# Mutational analysis of a minibinder against firefly glutathione S-transferase

An arginine on a target helix was the most distinctive residue of this site on glutathione S-transferase from Lampyridae, the fireflies. Nearby lay a largely nonpolar surface rich in methionine. The starting binder had 63 residues in three helices and a short tail.

Target sequence: MAPKLYMKYMSPPCRAVLTVARAIDLELEIIEVDDAFMRGPDILKLNPQHTIPILEDEDFILWESHAINAYLIGKYAKDDALYPSDLQQRAVIDQRMHFESGVLFPRFLDAFMPIIMGLTTQITDKCFERLDEACEFLNAFLEDRTWLAGEDVTVADASMLCTMTAIEMAIPIDSEKFPRLADWLQRGKELDFFTAVNEEILARMGEFIKKKLGM

Starting binder sequence: SEEARRLFEDYKEKYYRWKKGPRTLTPEQQAEAHRELEEAWKRLTATMDEEQLKFVEDFGIRL

This is the structural model for those sequences.
Amino acid sequence: MAPKLYMKYMSPPCRAVLTVARAIDLELEIIEVDDAFMRGPDILKLNPQHTIPILEDEDFILWESHAINAYLIGKYAKDDALYPSDLQQRAVIDQRMHFESGVLFPRFLDAFMPIIMGLTTQITDKCFERLDEACEFLNAFLEDRTWLAGEDVTVADASMLCTMTAIEMAIPIDSEKFPRLADWLQRGKELDFFTAVNEEILARMGEFIKKKLGM
Amino acid sequence: SEEARRLFEDYKEKYYRWKKGPRTLTPEQQAEAHRELEEAWKRLTATMDEEQLKFVEDFGIRL
């Protein structure tokens, strides 16, 4: 049976799982959830944190997109190219994934959730500064590296791309200030497994965000 | 708007009560917490037009 994924297509961590699944040629049974599910008793039975994505692989239930992606690569990928087992390489990949979930994604939520909810039409100066700093860190991580963790694309790039392609819709990446990040973002958006999952969703999200911000 | 912000804060309070409910509430209290959360959601989303509501539904809300 194909693993089940409870998800929403526009959510960056959900897109990260879809992106990795495509990269390893894994078919998922998609369960697109609604807001009633997100606030209902059934999600609590699956995930006490009430977050998506949630993976169900037979009797195994797992949430947290980075944990899900590590699991899917380990079980279903034909090789370990996206998540090499070499201790030091994997440690850097893990470091990047912790940066995404602990720094980048929370700063994205703080800046974008009020816009999504219709509470404001502007990103505050503080939210902009925190996202700008995160971009500075990402640009630094790419010094002497083709991808975020080294010379080859990894699961860290797949996850970070999903969040960065959402951020750039409201905060265009300044290629003079962050040249390595801008280059990485362009190259990442051309990856076949990223395009196949993300292109239509990003176009629709971009139209909405630009309208709300008056761009 | 000030009203949308007030409704969002109310939604957040109801959400956290419901979230903690399995550990702290009786089944009857948990059902009430869920109803209050749904009512807070309805009041908040009533401030949104159709396009915004569709986007919120597709994106998901994360507190």

That arginine, target Arg39, initially met binder helices 1 and 2, while helix 3 lay against target Met10, Ile116 and Phe208. Each variant was made from, and compared with, the best design so far, termed the baseline. All structures and changes in binding described here were predicted computationally, not observed in experiments.

## 1. Trp18 to Asp, Ile61 to Asn, Arg62 to Met

Mutating Trp18 to Asp, Ile61 to Asn and Arg62 to Met was predicted to destabilize the complex greatly. No reliable pose emerged. Polar replacements may have disrupted the packing of Trp18 around target Leu44 and of Ile61 on target Met117, although the effects were not separated.

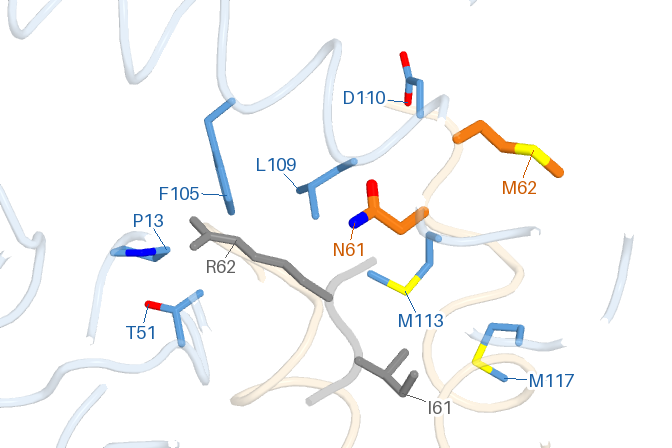
Arg62 to Met and Ile61 to Asn overlaid on the earlier pose, with old side chains gray, new ones orange and target residues, including Phe105 and Met117, blue. Each close-up shows one of several predicted models, with close polar atoms joined by dashes; only those that persist from model to model count as bonds in the text.

## 2. Arg62 to Ala

The Arg62 to Ala variant was superior by the score and became the baseline. Arginine had reached target Thr51, Phe105 and Leu109, whereas alanine sat against His50 and Thr51. Withdrawing a long, charged side chain from hydrophobic neighbors plausibly helped the tail fit.

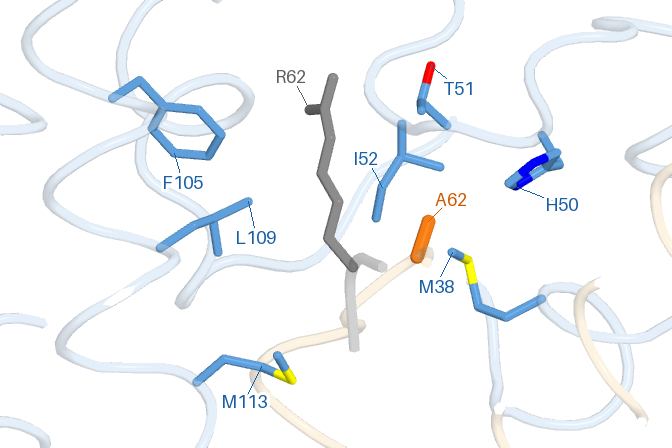
Arg62 to Ala near target His50, Thr51, Phe105 and Leu109.

## 3. Tyr15 to Phe, Asp58 to Phe

Combining Tyr15 to Phe with Asp58 to Phe was computed to be highly unfavorable, and the binder could not be placed with confidence. The mutations removed the groups that had formed a hydrogen bond to target His50 and a salt bridge to target Arg204, respectively.

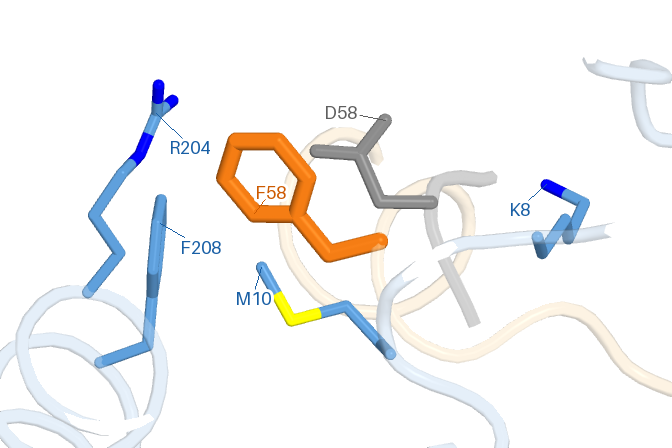
Asp58 to Phe beside target Met10 and Arg204.

## 4. Glu57 to Lys

Glu57 to Lys, in helix 3, was predicted to stabilize the complex and was retained. Both residues rested on target Asp35 and made a backbone hydrogen bond to target Lys8. The gain therefore probably came from relieving repulsion between the glutamate and Asp35.

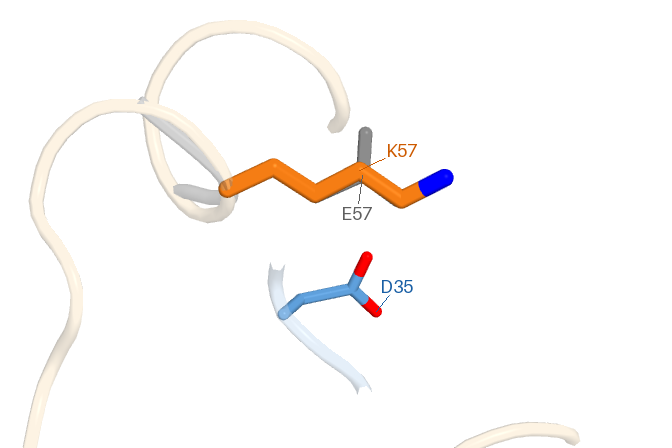
Glu57 to Lys next to target Asp35.

## 5. Tyr15 to Phe, Gln29 to Glu, Gln52 to Asn

A variant carrying Tyr15 to Phe, Gln29 to Glu and Gln52 to Asn was inferior by the score. Position 15 lost its hydrogen bond to target His50, while Asn52 preserved those to target Ile116 and Lys212. Position 29 made no persistent contact. These changes did not identify a single cause.

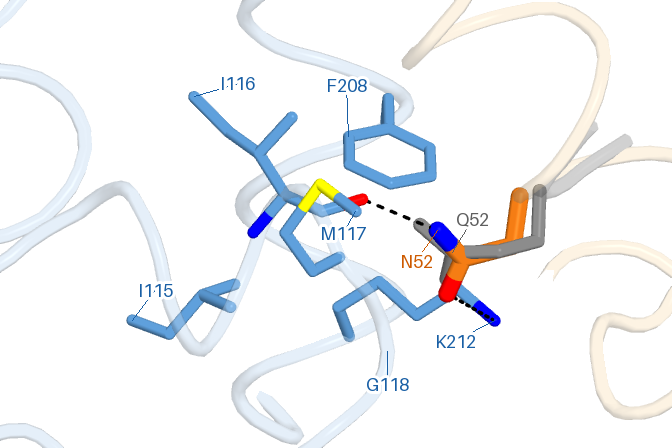
Gln52 to Asn with target Ile116, Phe208 and Lys212.

## 6. Trp18 to Phe, Arg23 to Tyr, Glu51 to Asp, Val56 to Ala

Together, Trp18 to Phe, Arg23 to Tyr, Glu51 to Asp and Val56 to Ala were computed to be favorable, and all were carried forward. Phe18 gave up a hydrogen bond to the target Arg39 backbone but still covered Arg39, Gly40 and Leu44, and reached Pro41. Asp51 kept the salt bridge to target Lys211, while Tyr23 and Ala56 only grazed the target. The smaller ring may have suited its patch, but its contribution was not isolated.

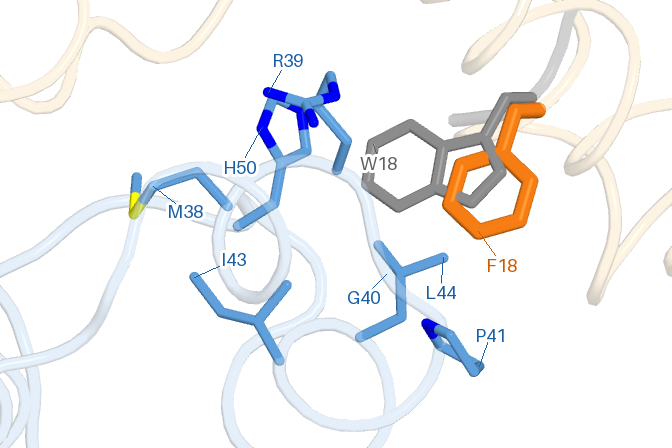
Trp18 to Phe against target Arg39, Gly40, Pro41 and Leu44.

## 7. Ala4 to Tyr, Arg5 to His, Phe59 to Lys, Ile61 to Arg

The combination of Ala4 to Tyr, Arg5 to His, Phe59 to Lys and Ile61 to Arg was far inferior by the score and gave no dependable pose. Phe59 had nestled among target Met10, Phe108, Ile116 and Met205, with Ile61 on Met113 and Ile116. Burying charges in that nonpolar region was probably costly.

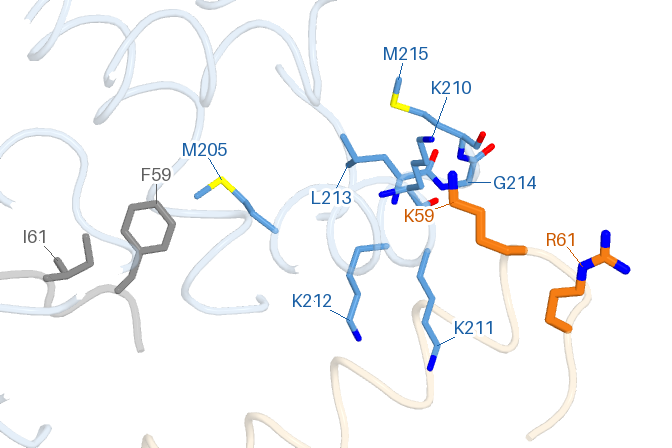
Phe59 to Lys and Ile61 to Arg overlaid on the earlier pose, with target Met205 and Lys210 through Met215.

## 8. Phe18 to Trp, Gln52 to Ser

Pairing Phe18 to Trp with Gln52 to Ser was predicted to destabilize the complex severely. Ser52 bonded to target Lys212 but lost the hydrogen bonds to the backbone of target Ile115 and Ile116. Because earlier baselines had accommodated Trp18, the short reach of serine seemed the likelier cause.

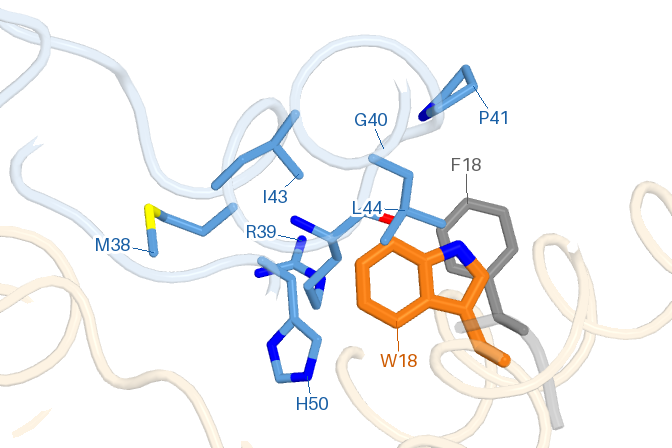
Phe18 to Trp near target Arg39, Ile43, Leu44 and His50.

## 9. Gly60 to Thr

Gly60 to Thr, at the start of the tail, was computed to be unfavorable. Threonine gained contact with target Asp35, but binder Asp58 and Ile61 lost their packing on target Met10 and Ile116, respectively. A branched residue may have hindered a turn that flexible glycine allowed.

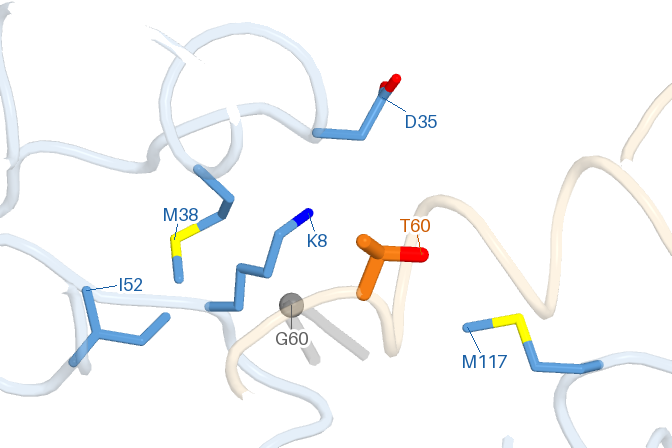
Gly60 to Thr among target Lys8, Asp35, Met38 and Ile52.

## 10. Ala4 to Leu

Ala4 to Leu, in helix 1, was inferior by the score. Leucine pressed more fully on target Leu119, but binder Asp58 slipped from target Met10, and binder Ala62 from target His50 and Thr51. The local contacts did not explain the result.

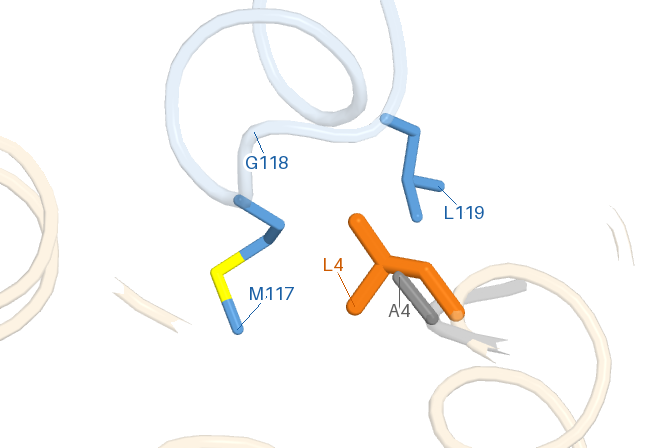
Ala4 to Leu beside target Met117, Gly118 and Leu119.

## 11. Tyr11 to Lys, Phe18 to Met, Gln52 to Arg, Ala62 to Leu

Introducing Tyr11 to Lys, Phe18 to Met, Gln52 to Arg and Ala62 to Leu was computed to be strongly unfavorable. The binding geometry was left uncertain. Tyr11 and Gln52 had touched target Arg39 and Lys212, respectively, so the new positive charges may have been repelled.

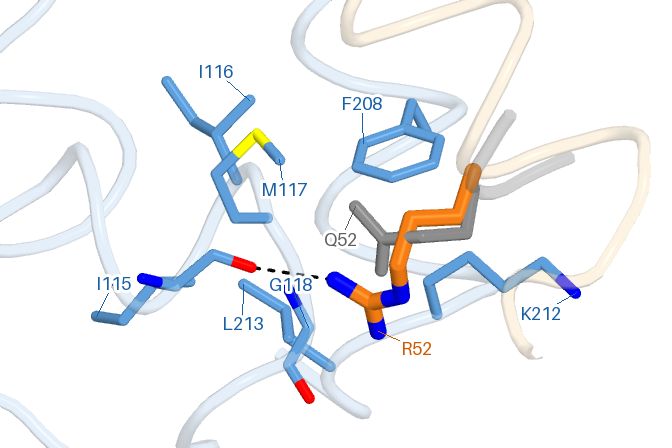
Gln52 to Arg with target Ile115, Ile116 and Lys212.

## 12. His34 to Thr, Trp41 to Gln

The helix 2 mutations His34 to Thr and Trp41 to Gln were predicted to destabilize the complex markedly, and no trustworthy pose resulted. His34 had hydrogen-bonded to the target Arg39 backbone, and Trp41 had engaged target Asp35 and Arg39. Threonine may have been too short for that bond, or glutamine too polar for that packing.

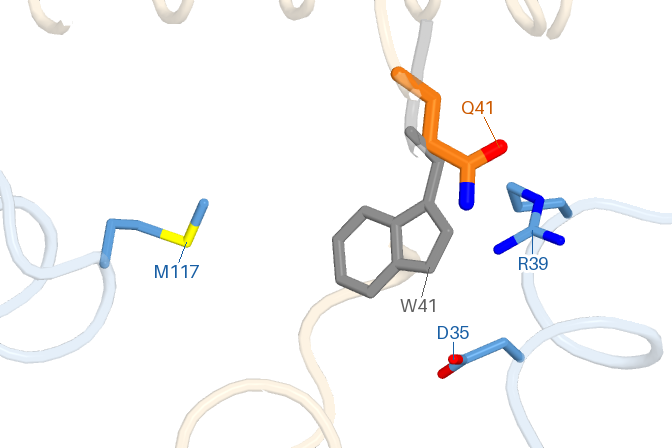
Trp41 to Gln near target Asp35, Arg39 and Met117.

## 13. Tyr15 to Phe

Tyr15 to Phe alone was computed to be about neutral and was not adopted. The ring still lay on target His50, and the lost hydrogen bond to the target Met38 backbone appeared dispensable. This pointed toward the accompanying mutations in variants 3 and 5, although those had different baselines.

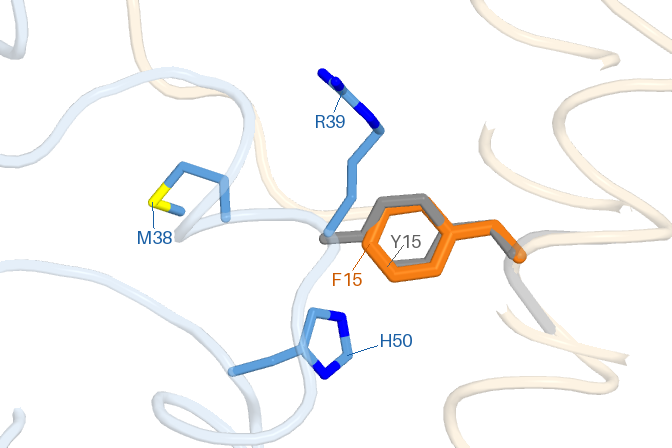
Tyr15 to Phe beside target Met38, Arg39 and His50.

## 14. Pro22 to Ser, Gln30 to Arg, Leu63 to Arg

With Pro22 to Ser, Gln30 to Arg and Leu63 to Arg, the binder was far inferior by the score, and its placement was unresolved. Pro22 had rested on target Leu44, which Gln30 brushed, and Leu63 on target Met113. Polar or charged replacements probably matched these hydrophobic partners poorly.

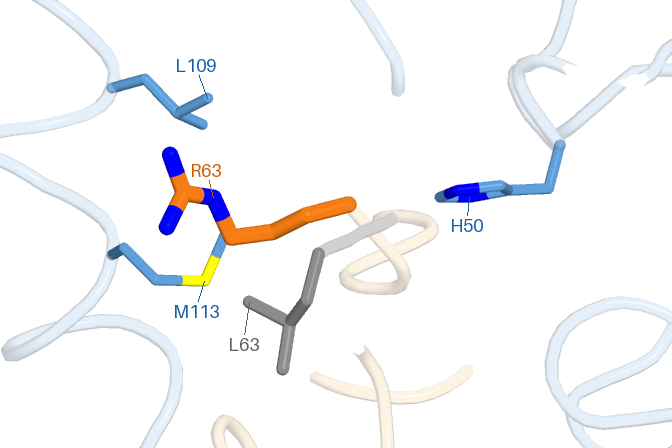
Leu63 to Arg near target His50, Leu109 and Met113.

## 15. Leu37 to Phe, Gln52 to Asn

Leu37 to Phe with Gln52 to Asn was roughly equivalent by the score, so the baseline stood. Phe37 lay on target Arg39 as leucine had. Unlike serine, Asn52 preserved the hydrogen bonds to the backbone of target Ile115 and Ile116, suggesting that either amide could serve.

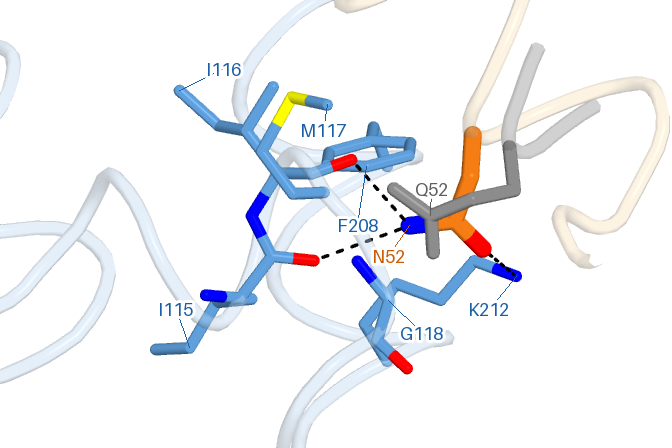
Gln52 to Asn beside target Ile115, Ile116, Phe208 and Lys212.

## 16. Ala4 to Leu, Trp41 to Val, Gln52 to Asn

Ala4 to Leu, Trp41 to Val and Gln52 to Asn were jointly predicted to stabilize the complex and entered the baseline. Leu4 covered target Gly118 and Leu119, Val41 kept contact with target Arg39 while releasing Asp35, and Asn52 bonded to target Ile115, Ile116 and Lys212. Since Leu4 and Asn52 had appeared earlier without a gain, the benefit may have depended on the smaller Val41 or on the combination.

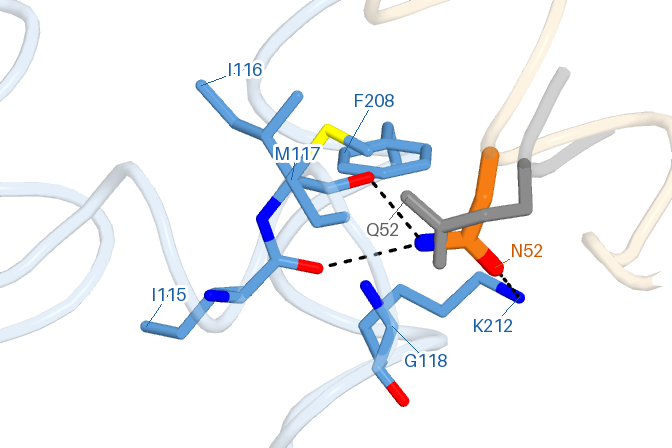
Gln52 to Asn with target Ile115 through Gly118, Phe208 and Lys212.

## 17. Phe8 to Tyr, Leu37 to Phe

Phe8 to Tyr with Leu37 to Phe was computed to be favorable, and both were kept. Their target partners were unchanged: Met117 and Leu119 for position 8, and Arg39 for position 37. Elsewhere, binder Lys19 gained a hydrogen bond to target His50, and binder Glu38 settled against Arg39, so the benefit may have been indirect.

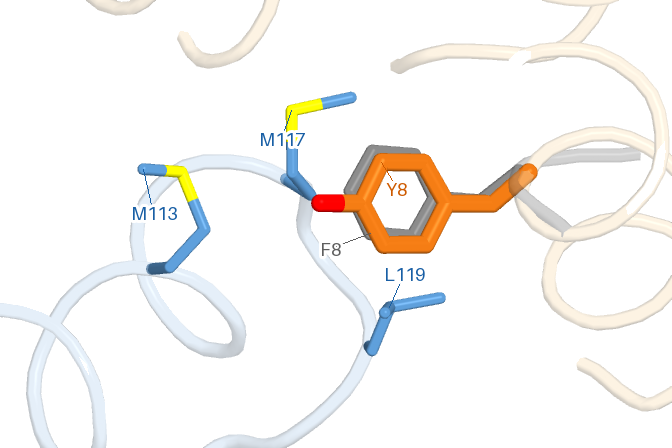
Phe8 to Tyr near target Met113, Met117 and Leu119.

## Final design and interface preferences

Variant 17 was the best overall, far superior to the starting binder by the score, and its interface was predicted with confidence.

Final binder sequence: SEELRRLYEDYKEKYYRFKKGPYTLTPEQQAEAHREFEEAVKRLTATMDEDNLKFAKDFGIAL

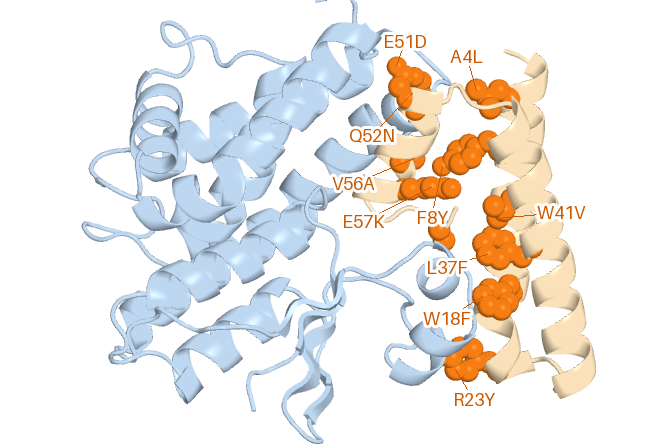
The final complex, with the target pale blue, the binder pale orange and side chains that differ from the start as orange spheres.

The predictions favored a binder that enclosed target Arg39, with nonpolar side chains at positions 18, 37 and 41, a hydrogen bond from His34 and a salt bridge from Glu38. They also favored aromatic rings at 55 and 59 against target Met10 and Ile116, and hydrophobic or aromatic residues at 4, 8, 61 and 63 along the surface formed by target Met113, Met117 and Leu119. Preferred polar features were an amide at 52 reaching the backbone of target Ile115 and Ile116, acidic residues at 49 and 51 near target Lys211 and Lys212, and lysine at 57 facing target Asp35.

Single mutations argued against an acid at binder position 57, threonine in place of Gly60 and arginine at 62. Less directly, combined mutations argued against serine at 52, phenylalanine in place of Asp58, and charged residues at 18, 59, 61 or 63.